# Recognition of a DUF3224 protein by a helical minibinder

The target was a DUF3224 domain-containing protein from Massilia glaciei. Its binding site lay mostly on β-strands, which presented aliphatic, aromatic and threonine side chains, with charged residues along the strands and in the adjoining loops.

Target sequence: MRVSGTFTITMKPIAPAEHAGRTAIGRISLDKQYQGALSASGKGEMMTAVTDTKGSAAYVALERITGTLAGRKGSFVVQHAGTMSAAKEKLSVVIVPDSGTEQLSGISGTLAIKIDDGQHVYVFDYLLPAPH

Starting binder, 94 residues: MAKKKLSKKEQEKIIKEFKKKLQEVLDELEKQGIGNNNSPAAKLKAKMGKKAELISKAERTDIVIDVIRERYKDDEEKQDAILQLFLVQMMESN

Backbone model:
Amino acid sequence: MRVSGTFTITMKPIAPAEHAGRTAIGRISLDKQYQGALSASGKGEMMTAVTDTKGSAAYVALERITGTLAGRKGSFVVQHAGTMSAAKEKLSVVIVPDSGTEQLSGISGTLAIKIDDGQHVYVFDYLLPAPH
Amino acid sequence: MAKKKLSKKEQEKIIKEFKKKLQEVLDELEKQGIGNNNSPAAKLKAKMGKKAELISKAERTDIVIDVIRERYKDDEEKQDAILQLFLVQMMESN
């Protein structure tokens, strides 16, 4: 199953970044509102690493998404892993195994996110076991 | 490294505009307060529109880092906070 929509996001630094040599490690809280077939709130935390080498950075995050997916109510957790090095970046957002609840129990899949025309856009590719 | 169809002068003009819009986004961020903003990288892209695509993503990233580091060179905590917000969103955008 593949659905798309938009989201809004607020990101708040939790504490001053910690410098380890010339790498800054930061903590950020995130709060998202998803619109579309995924009508849900996302809440989580990020850890960032920003190096002294221009364009070399990474982040990880865990985000709990709670609400409705294509008429099914429940929650699930996604993990984020992003890296950037020079002109190369990689982002992975994947459902944590067995994190689905209620009508979303057994959900698996991936979330692609991007910015398009100044708007945050998602594409959610997911699988659900047969409904009860 | 990818070159668009633009002349050197046209490229420099677009980069100057990008830097100007970036400064506007940073002004708005300071006015609202760090942690109360919703998407500095998305706002920058909206202000530039399709013109942002005339600068490679690598060049846009370099410019963002250079501008933030210079603007906040005397305030390490603010520099760190703003830079991490921008870079996370730039990893999330193609």
């Amino acid at each position: 199953m593949r659905v798309s929509g938009t989201f809004t996001i607020t990101m708040k630094p939790i504490a001053p970044a910690e410098h380890a040599g010339r790498t800054a490690i930061g903590r950020i809280s995130l709060d998202k509102q998803y619109q579309g077939a995924l009508s849900a709130s996302g809440k989580g935390e990020m850890m960032t690493a920003v190096t002294d080498t221009k364009g070399s950075a990474a982040y990880v995050a865990l985000e709990r998404i709670t609400g409705t997916l294509a008429g099914r109510k429940g929650s699930f957790v996604v993990q984020h892993a992003g890296t950037m090095s020079a002109a190369k970046e990689k982002l992975s957002v994947v459902i944590v195994p067995d994190s689905g609840t209620e009508q979303l129990s057994g959900i698996s899949g991936t979330l692609a996110i991007k910015i398009d025309d100044g708007q945050h856009v998602y594409v959610f590719d997911y699988l659900l076991p047969a409904p009860h | 490294m990818a070159k668009k169809k633009l002349s050197k002068k046209e490229q420099e003009k677009i980069i100057k505009e990008f830097k100007k819009k970036l400064q506007e986004v940073l002004d708005e961020l300071e006015k609202q307060g760090i942690g109360n903003n919703n998407s500095p990288a998305a706002k920058l892209k909206a202000k530039m529109g399709k013109k942002a695509e005339l600068i490679s993503k690598a060049e846009r990233t370099d410019i963002v880092i250079d501008v933030i580091r210079e603007r906040y060179k005397d305030d390490e905590e603010k520099q760190d906070a703003i830079l991490q917000l921008f870079l996370v969103q730039m990893m999330e955008s193609n």

All structures and binding effects described here were computed predictions, not measurements. Each mutant was compared with the baseline, the best design up to that point, and its mutations were discarded unless stated otherwise. Target residues are labelled as such; all others belong to the binder.

## The binder loop and the flanking helices

The first mutant combined Asn38Pro, Glu76Pro and Ile82Ala. Loop residue Asn38 had grazed target Ile9 and Thr10; in helix 5, Glu76 had rested against target His19, while Ile82 had no lasting contact. The set was predicted to be deleterious. Pro38 stayed peripheral, but Pro76 lost the histidine, and Glu77 left target Pro16. Proline, which lacks an amide hydrogen and restricts the backbone, may have unsettled this end of the helix.

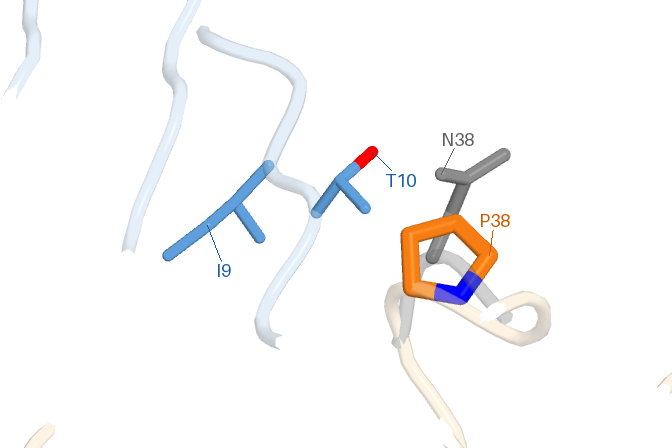
Asn38Pro beside target Ile9 and Thr10, with the old side chain gray, the new one orange and target residues blue. The close-ups each come from a single predicted structure, whose polar contacts are dashed; some don't hold up in repeat predictions, and the text doesn't count them.

Gly35Val, Ala42Gly and Ile63Ala altered a loop glycine skimming target residues 10 to 12, a helix 2 alanine seated on target Ile115 and Gly118, and a helix 4 residue without steady target contact. They were predicted to destabilize the complex severely. Val35 reached target Lys12, but Gly42 scarcely met its partners. Removing the alanine methyl plausibly cost both packing and helix stability.

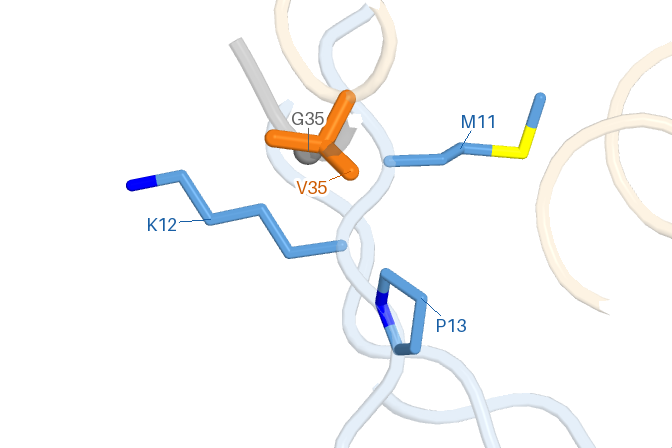
Gly35Val with target Met11, Lys12 and Pro13.

Asn38Pro recurred with Ile65Val and Leu85Ile. Ile65, in helix 4, had leaned on target Lys54, and Leu85, in helix 5, on target Met11 and Ile28. Predicted to stabilize the complex, all three mutations entered the baseline. Pro38 now nestled against target Ile9, Val65 kept the lysine, and Ile85 kept only the methionine. Glu92 exchanged its hydrogen bond to target Tyr59 for a main-chain bond to target Ile115, suggesting that helix 5 had settled differently.

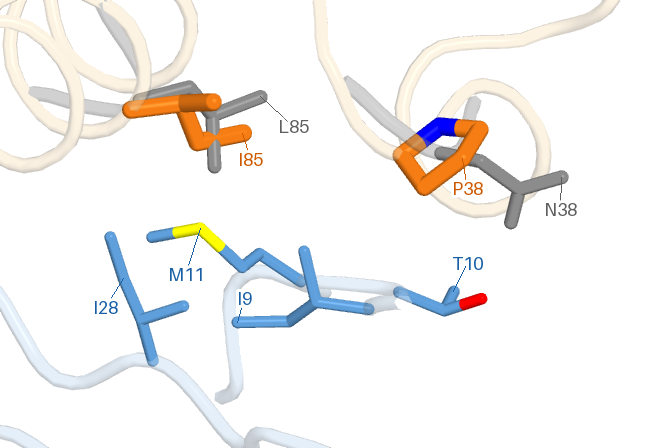
Asn38Pro and Leu85Ile with target Ile9, Thr10, Met11 and Ile28.

In helix 4, Asp62Thr and Arg69Pro replaced an aspartate lying against target Lys54 and an arginine hydrogen-bonded to the backbone of target Thr51. The pair was predicted to be deleterious. Thr62 hardly reached the lysine, and Pro69 made no steady contact. Proline could not replace the arginine as a donor and probably strained the helix.

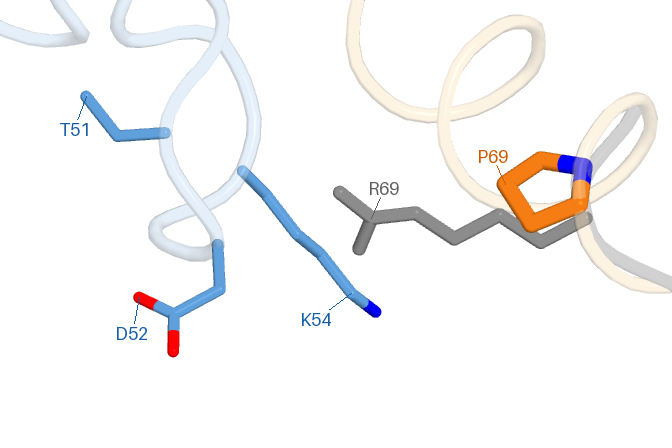
Arg69Pro near target Thr51, Asp52 and Lys54.

## Helix 5 and the strand carrying target Ile115

Asp80Gln and Gln84Leu changed two helix 5 residues. Asp80 had touched target Ala17 and hydrogen-bonded to target His19, while Gln84 had covered target Thr48. This mutant was predicted to be strongly deleterious. Leu84 spread onto target Ile28 and Val50, but Gln80 lost the histidine bond. Either that loss or a poor fit of the branched leucine could have been responsible.

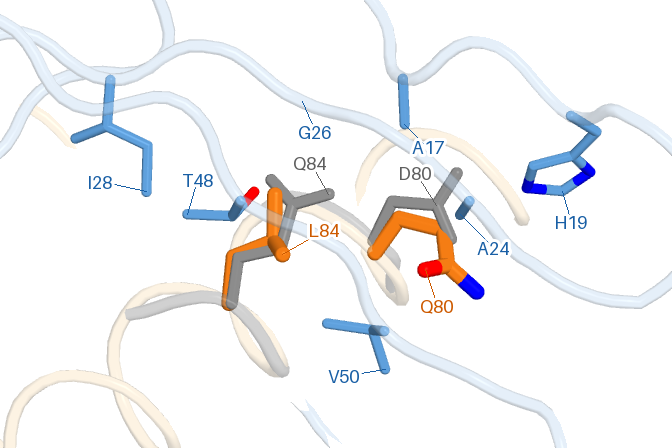
Gln84Leu and Asp80Gln with target Ala17, His19, Ile28, Thr48 and Val50.

Ala42His, Gln89Val and Glu92Ala came next. Ala42 had sat on target Ile115 and Gly118, Gln89 on target Met11, and Glu92 along target residues 113 to 115, with a hydrogen bond to target His120. The complex was predicted to be greatly destabilized. His42 bonded to the backbone of target Gly118, but Val89 largely withdrew, and Ala92 lost the histidine while keeping its main-chain bond. The shorter side chains probably left this region underpacked.

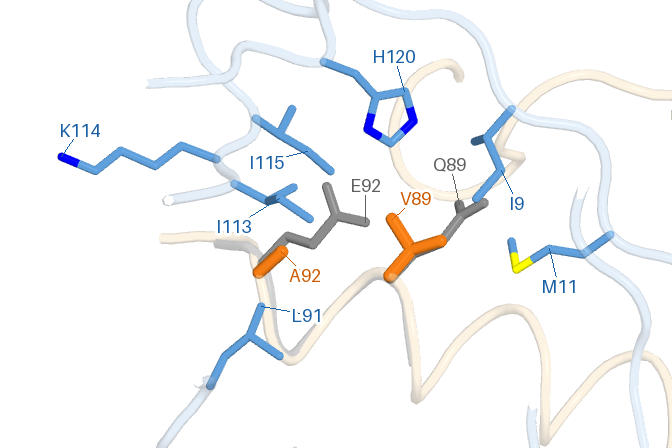
Glu92Ala and Gln89Val with target Met11, Ile113, Ile115 and His120.

Lys45Glu and Val88Phe replaced a helix 2 contact with target Ile115 and a helix 5 contact with target Met11, Met46 and Tyr59. Their combined effect was predicted to be neutral. Glu45 bonded to the backbone of target Asp117 and Gly118, and Phe88 extended toward target Val50 and Ala57. Those gains may have been offset, since Phe88 left target Met11 and Met91 ceded target Ala57.

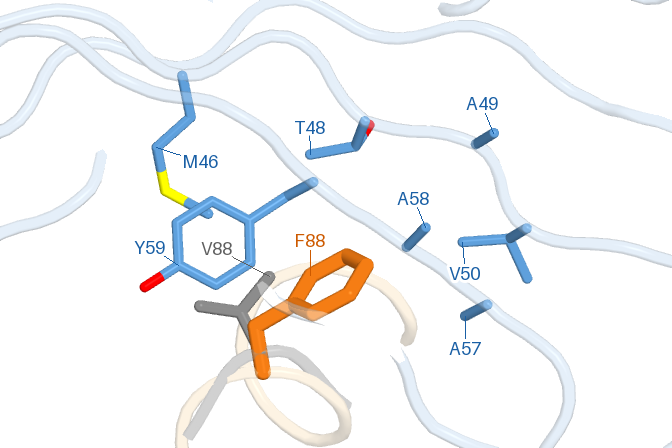
Val88Phe among target Met46, Thr48, Val50, Ala57 and Tyr59.

Ser39Gln was combined with Thr61Ile and Asp62Glu. Loop residue Ser39 had hydrogen-bonded to target His120; in helix 4, Thr61 had brushed target Gly55 and Met84, and Asp62 had met target Lys54. The trio was predicted to destabilize the complex. Gln39 and Glu62 preserved their contacts, and Ile61 packed against target Met84 and Ala87. The cost may have been indirect, as Glu92 slipped from target Lys114 and Ile115.

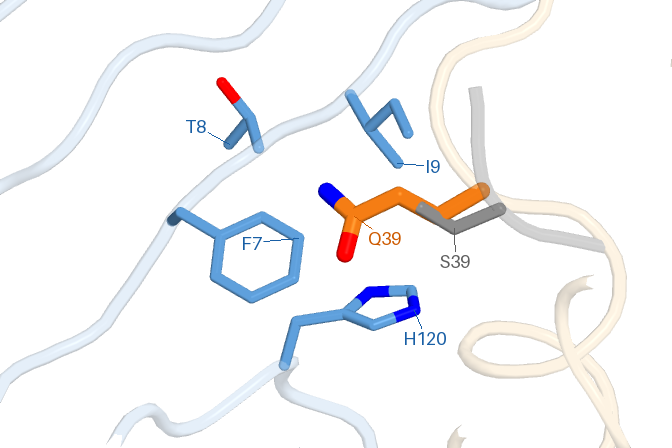
Ser39Gln with target Phe7, Thr8, Ile9 and His120.

Ala42Trp enlarged the residue facing target Ile115 and Gly118, while Met90Val shortened one that had only grazed target Met84. Together they were predicted to be highly deleterious. Trp42 kept its partners and Val90 engaged the methionine, but Lys45 lost target Ile115, and Glu92 lost target Ile113 and Lys114. The bulky indole may have wedged the surfaces apart.

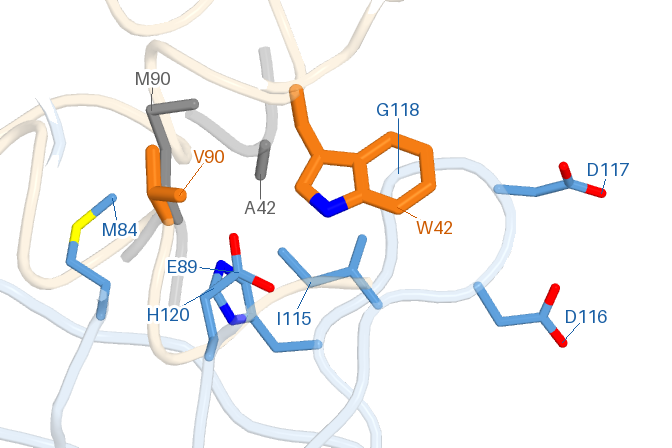
Ala42Trp and Met90Val with target Met84, Ile115 and Gly118.

## The rim and the patch around target Tyr59

Ile34Arg and Glu76Ile exchanged a loop residue resting on target Pro13 and the glutamate beside target His19. The result was predicted to be deleterious. Ile76 still met the histidine, but Arg34 found no steady partner, and Glu92 lost its bond to target His120. A charged, flexible side chain was probably a poor match for the nonpolar proline ring.

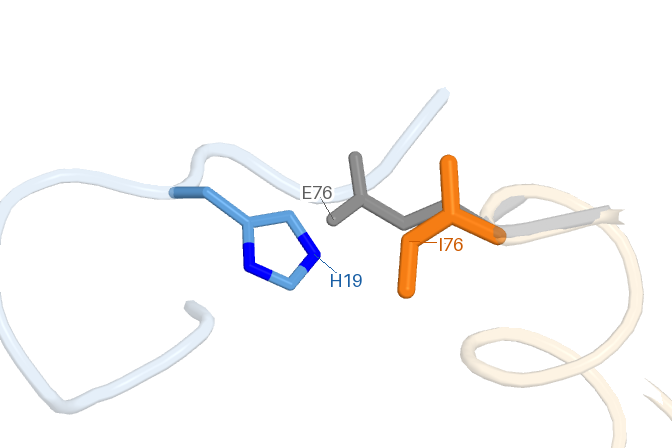
Glu76Ile beside target His19.

Ala42Gln and Asp62Glu, at the contacts with target Ile115 and Lys54 respectively, were joined by Met91Ser. Met91, in helix 5, had spanned target residues 57 to 59 and 82 to 84. These mutations were predicted to destabilize the complex sharply. Gln42 hydrogen-bonded to target Gly118 and His120, and Ser91 to target Tyr59, but the serine packed only against target Met84. New polar bonds apparently could not repay the loss of broad hydrophobic burial.

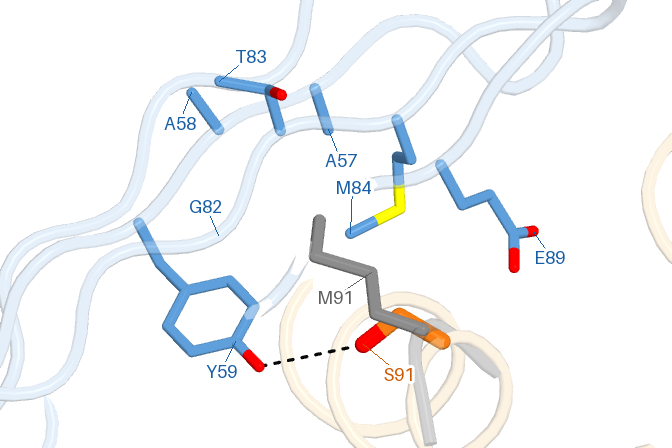
Met91Ser with target Ala57, Ala58, Tyr59, Gly82, Thr83 and Met84.

Before the mutations Ile34Met, Lys57Arg and Glu77Ile, Ile34 and Glu77 had lain on target Pro13 and Pro16, and Lys57 of helix 4 had formed a salt bridge with target Glu89. The mutant was predicted to be deleterious. All those contacts survived, and Arg57 added bonds to the backbone of target Ser85 and Ala86. The local contacts offered no explanation, although Glu92 again loosened.

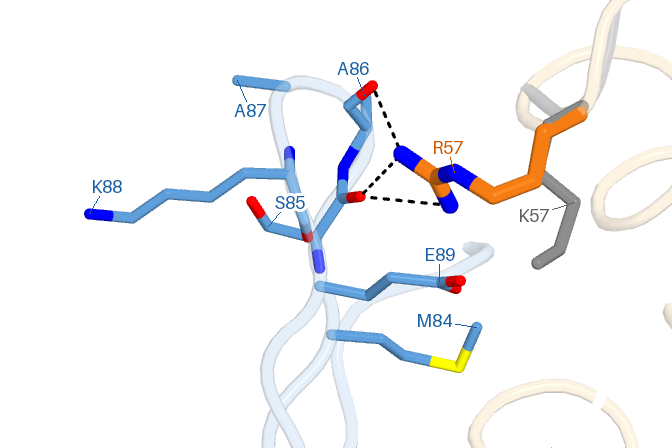
Lys57Arg with target Ser85, Ala86 and Glu89.

Glu77Lys, Asp80Ala and Glu92Asp altered acids along helix 5 that had engaged target Pro16, His19 and His120, respectively. The combination was predicted to be severely deleterious. Lys77 kept the proline, but Ala80 could not bond to its histidine, and the shorter Asp92 turned to target Tyr59 and the backbone of target Lys114. Losing both histidine bonds was a likely cause.

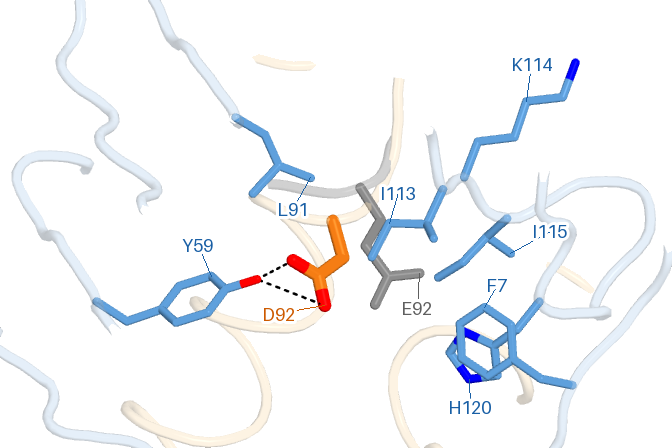
Glu92Asp with target Tyr59, Ile113, Lys114 and His120.

Asp66Asn, Leu87Gly and Met91Phe involved the helix 4 salt bridge to target Lys54, a leucine covering target Val50 and Ala57, and the methionine beside target Tyr59. They were predicted to destabilize the complex greatly. Phe91 retained the methionine's partners, whereas Asn66 and Gly87 disengaged. The missing charge pair and the gap left by glycine were plausible causes, though an ill-fitting ring could not be excluded.

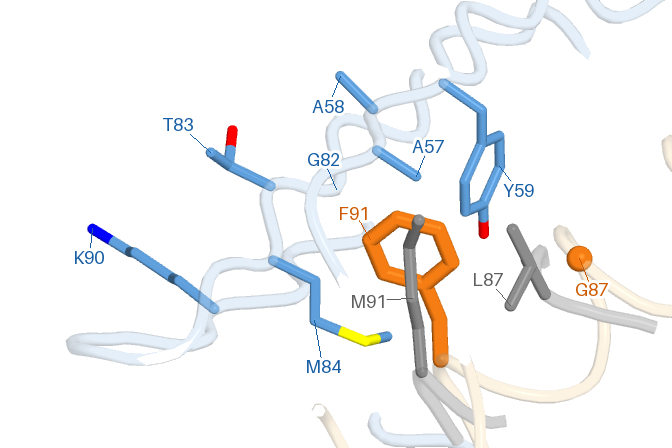
Met91Phe and Leu87Gly with target Ala57, Tyr59, Gly82 and Met84.

## The surfaces around target Thr48 and Met84

Gly35Gln and Gln84Trp enlarged the loop glycine near target Thr10 and the glutamine over target Thr48. This pair was predicted to be strongly deleterious. Gln35 packed against its threonine, and Trp84 stretched from target Ile28 to target Tyr59, while Leu87 lost target Val50. The indole may have crowded its neighbours, or the loop may have needed the flexibility of glycine.

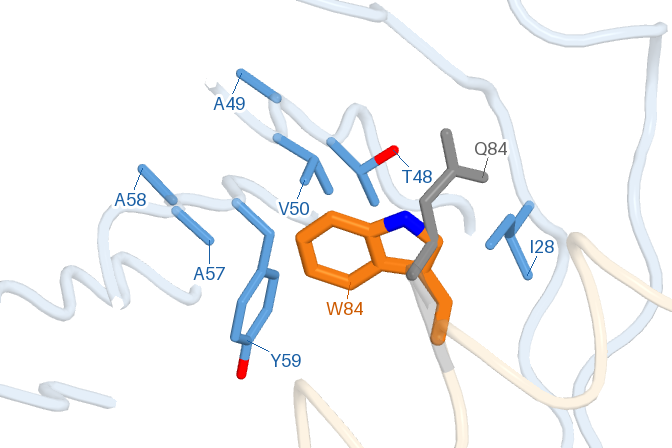
Gln84Trp with target Ile28, Thr48, Val50 and Tyr59.

Gln84Asn shortened the same glutamine, and Ser93Asp replaced a tail residue lightly touching target Glu89 and Ile115. The mutant was predicted to be neutral. Asn84 hydrogen-bonded to target Thr48, and Asp93 to the backbone of target Ile115, but Glu92 lost its own bond to that backbone. The changes seemed to amount to an even trade.

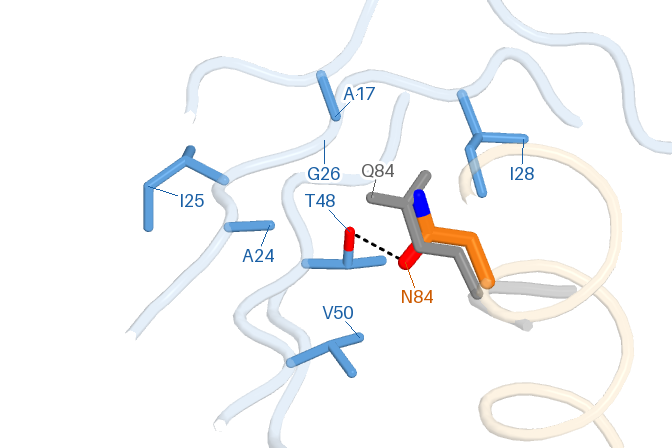
Gln84Asn with target Ile28, Thr48 and Val50.

Asn37Met and Gln84Ala changed a loop residue without a steady partner and, again, the glutamine on target Thr48. They were predicted to be beneficial, and both joined the baseline. Met37 remained unengaged and Ala84 still touched the threonine, so the contacts did not explain the gain. Alanine may have favored the helix and avoided the cost of burying an amide.

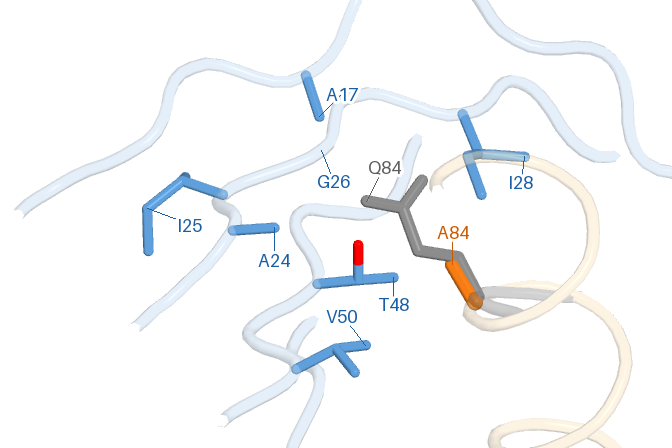
Gln84Ala with target Ile28, Thr48 and Val50.

Lys45Met, Thr61Ile and Ile82Ala were made on this baseline, in which Lys45 only grazed target Ile115, Thr61 skimmed target Gly55 and Met84, and Ile82 lacked a lasting contact. The set was predicted to stabilize the complex and was retained. Met45 packed against target Ile115 and Ile61 against target Met84 and Ala87, while Ala82 stayed unengaged. Arg69 also gained a salt bridge to target Asp52. Fuller nonpolar packing probably helped, but Thr61Ile and Ile82Ala had each appeared in a mutant predicted to be deleterious, so no single mutation could take the credit.

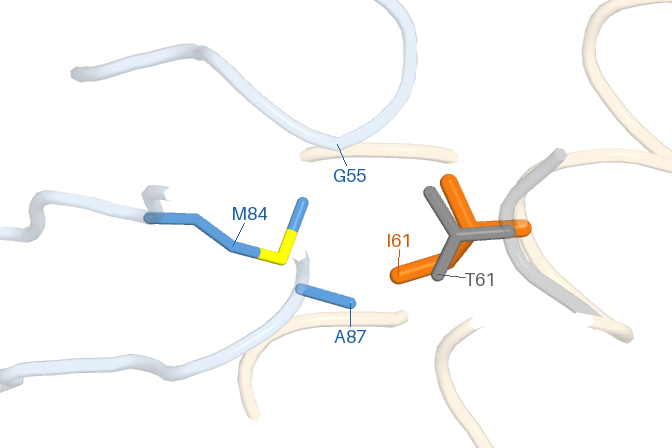
Thr61Ile with target Gly55, Met84 and Ala87.

## The interface as a whole

The best design carried Asn37Met, Asn38Pro, Lys45Met, Thr61Ile, Ile65Val, Ile82Ala, Gln84Ala and Leu85Ile. Together these were predicted to stabilize the complex greatly relative to the start, and the interface was modelled with confidence.

Final binder: MAKKKLSKKEQEKIIKEFKKKLQEVLDELEKQGIGNMPSPAAKLMAKMGKKAELISKAERIDIVVDVIRERYKDDEEKQDAALAIFLVQMMESN

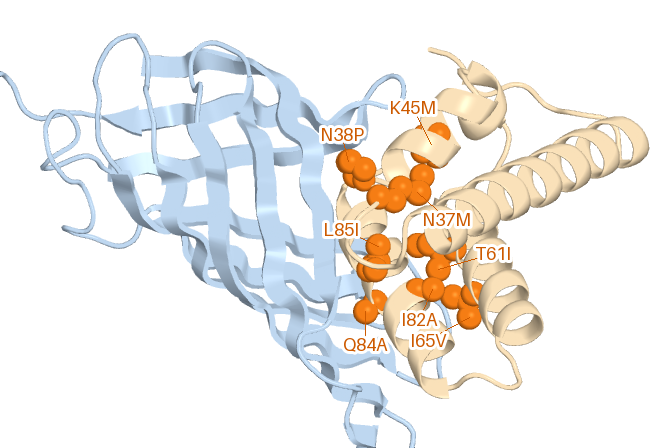
The final complex, with the target pale blue, the binder pale orange and side chains that differ from the start as orange spheres.

Because mutations always came in groups, preferences at single positions remained inferences. The predictions favored a hydrophobic face on helix 5, with Ile85, Leu87, Val88 and Met91 covering target Met11, Met46, Val50, Tyr59 and Met84. Acids flanked that face, Asp80 bonding to target His19 and the longer Glu92 to target His120. Around it, the favored design set nonpolar side chains at positions 34, 45 and 61, and paired Lys57, Asp66 and Arg69 with the opposite charges of target Glu89, Lys54 and Asp52.

The predictions also favored keeping certain residues small: glycine at 35 and alanine at 42 and 84. They argued against proline or glycine at helical contact positions, against trimming Leu87, Met91 or the histidine-binding acids, and against adding bulk or hydrogen bonds at the expense of packing already in place.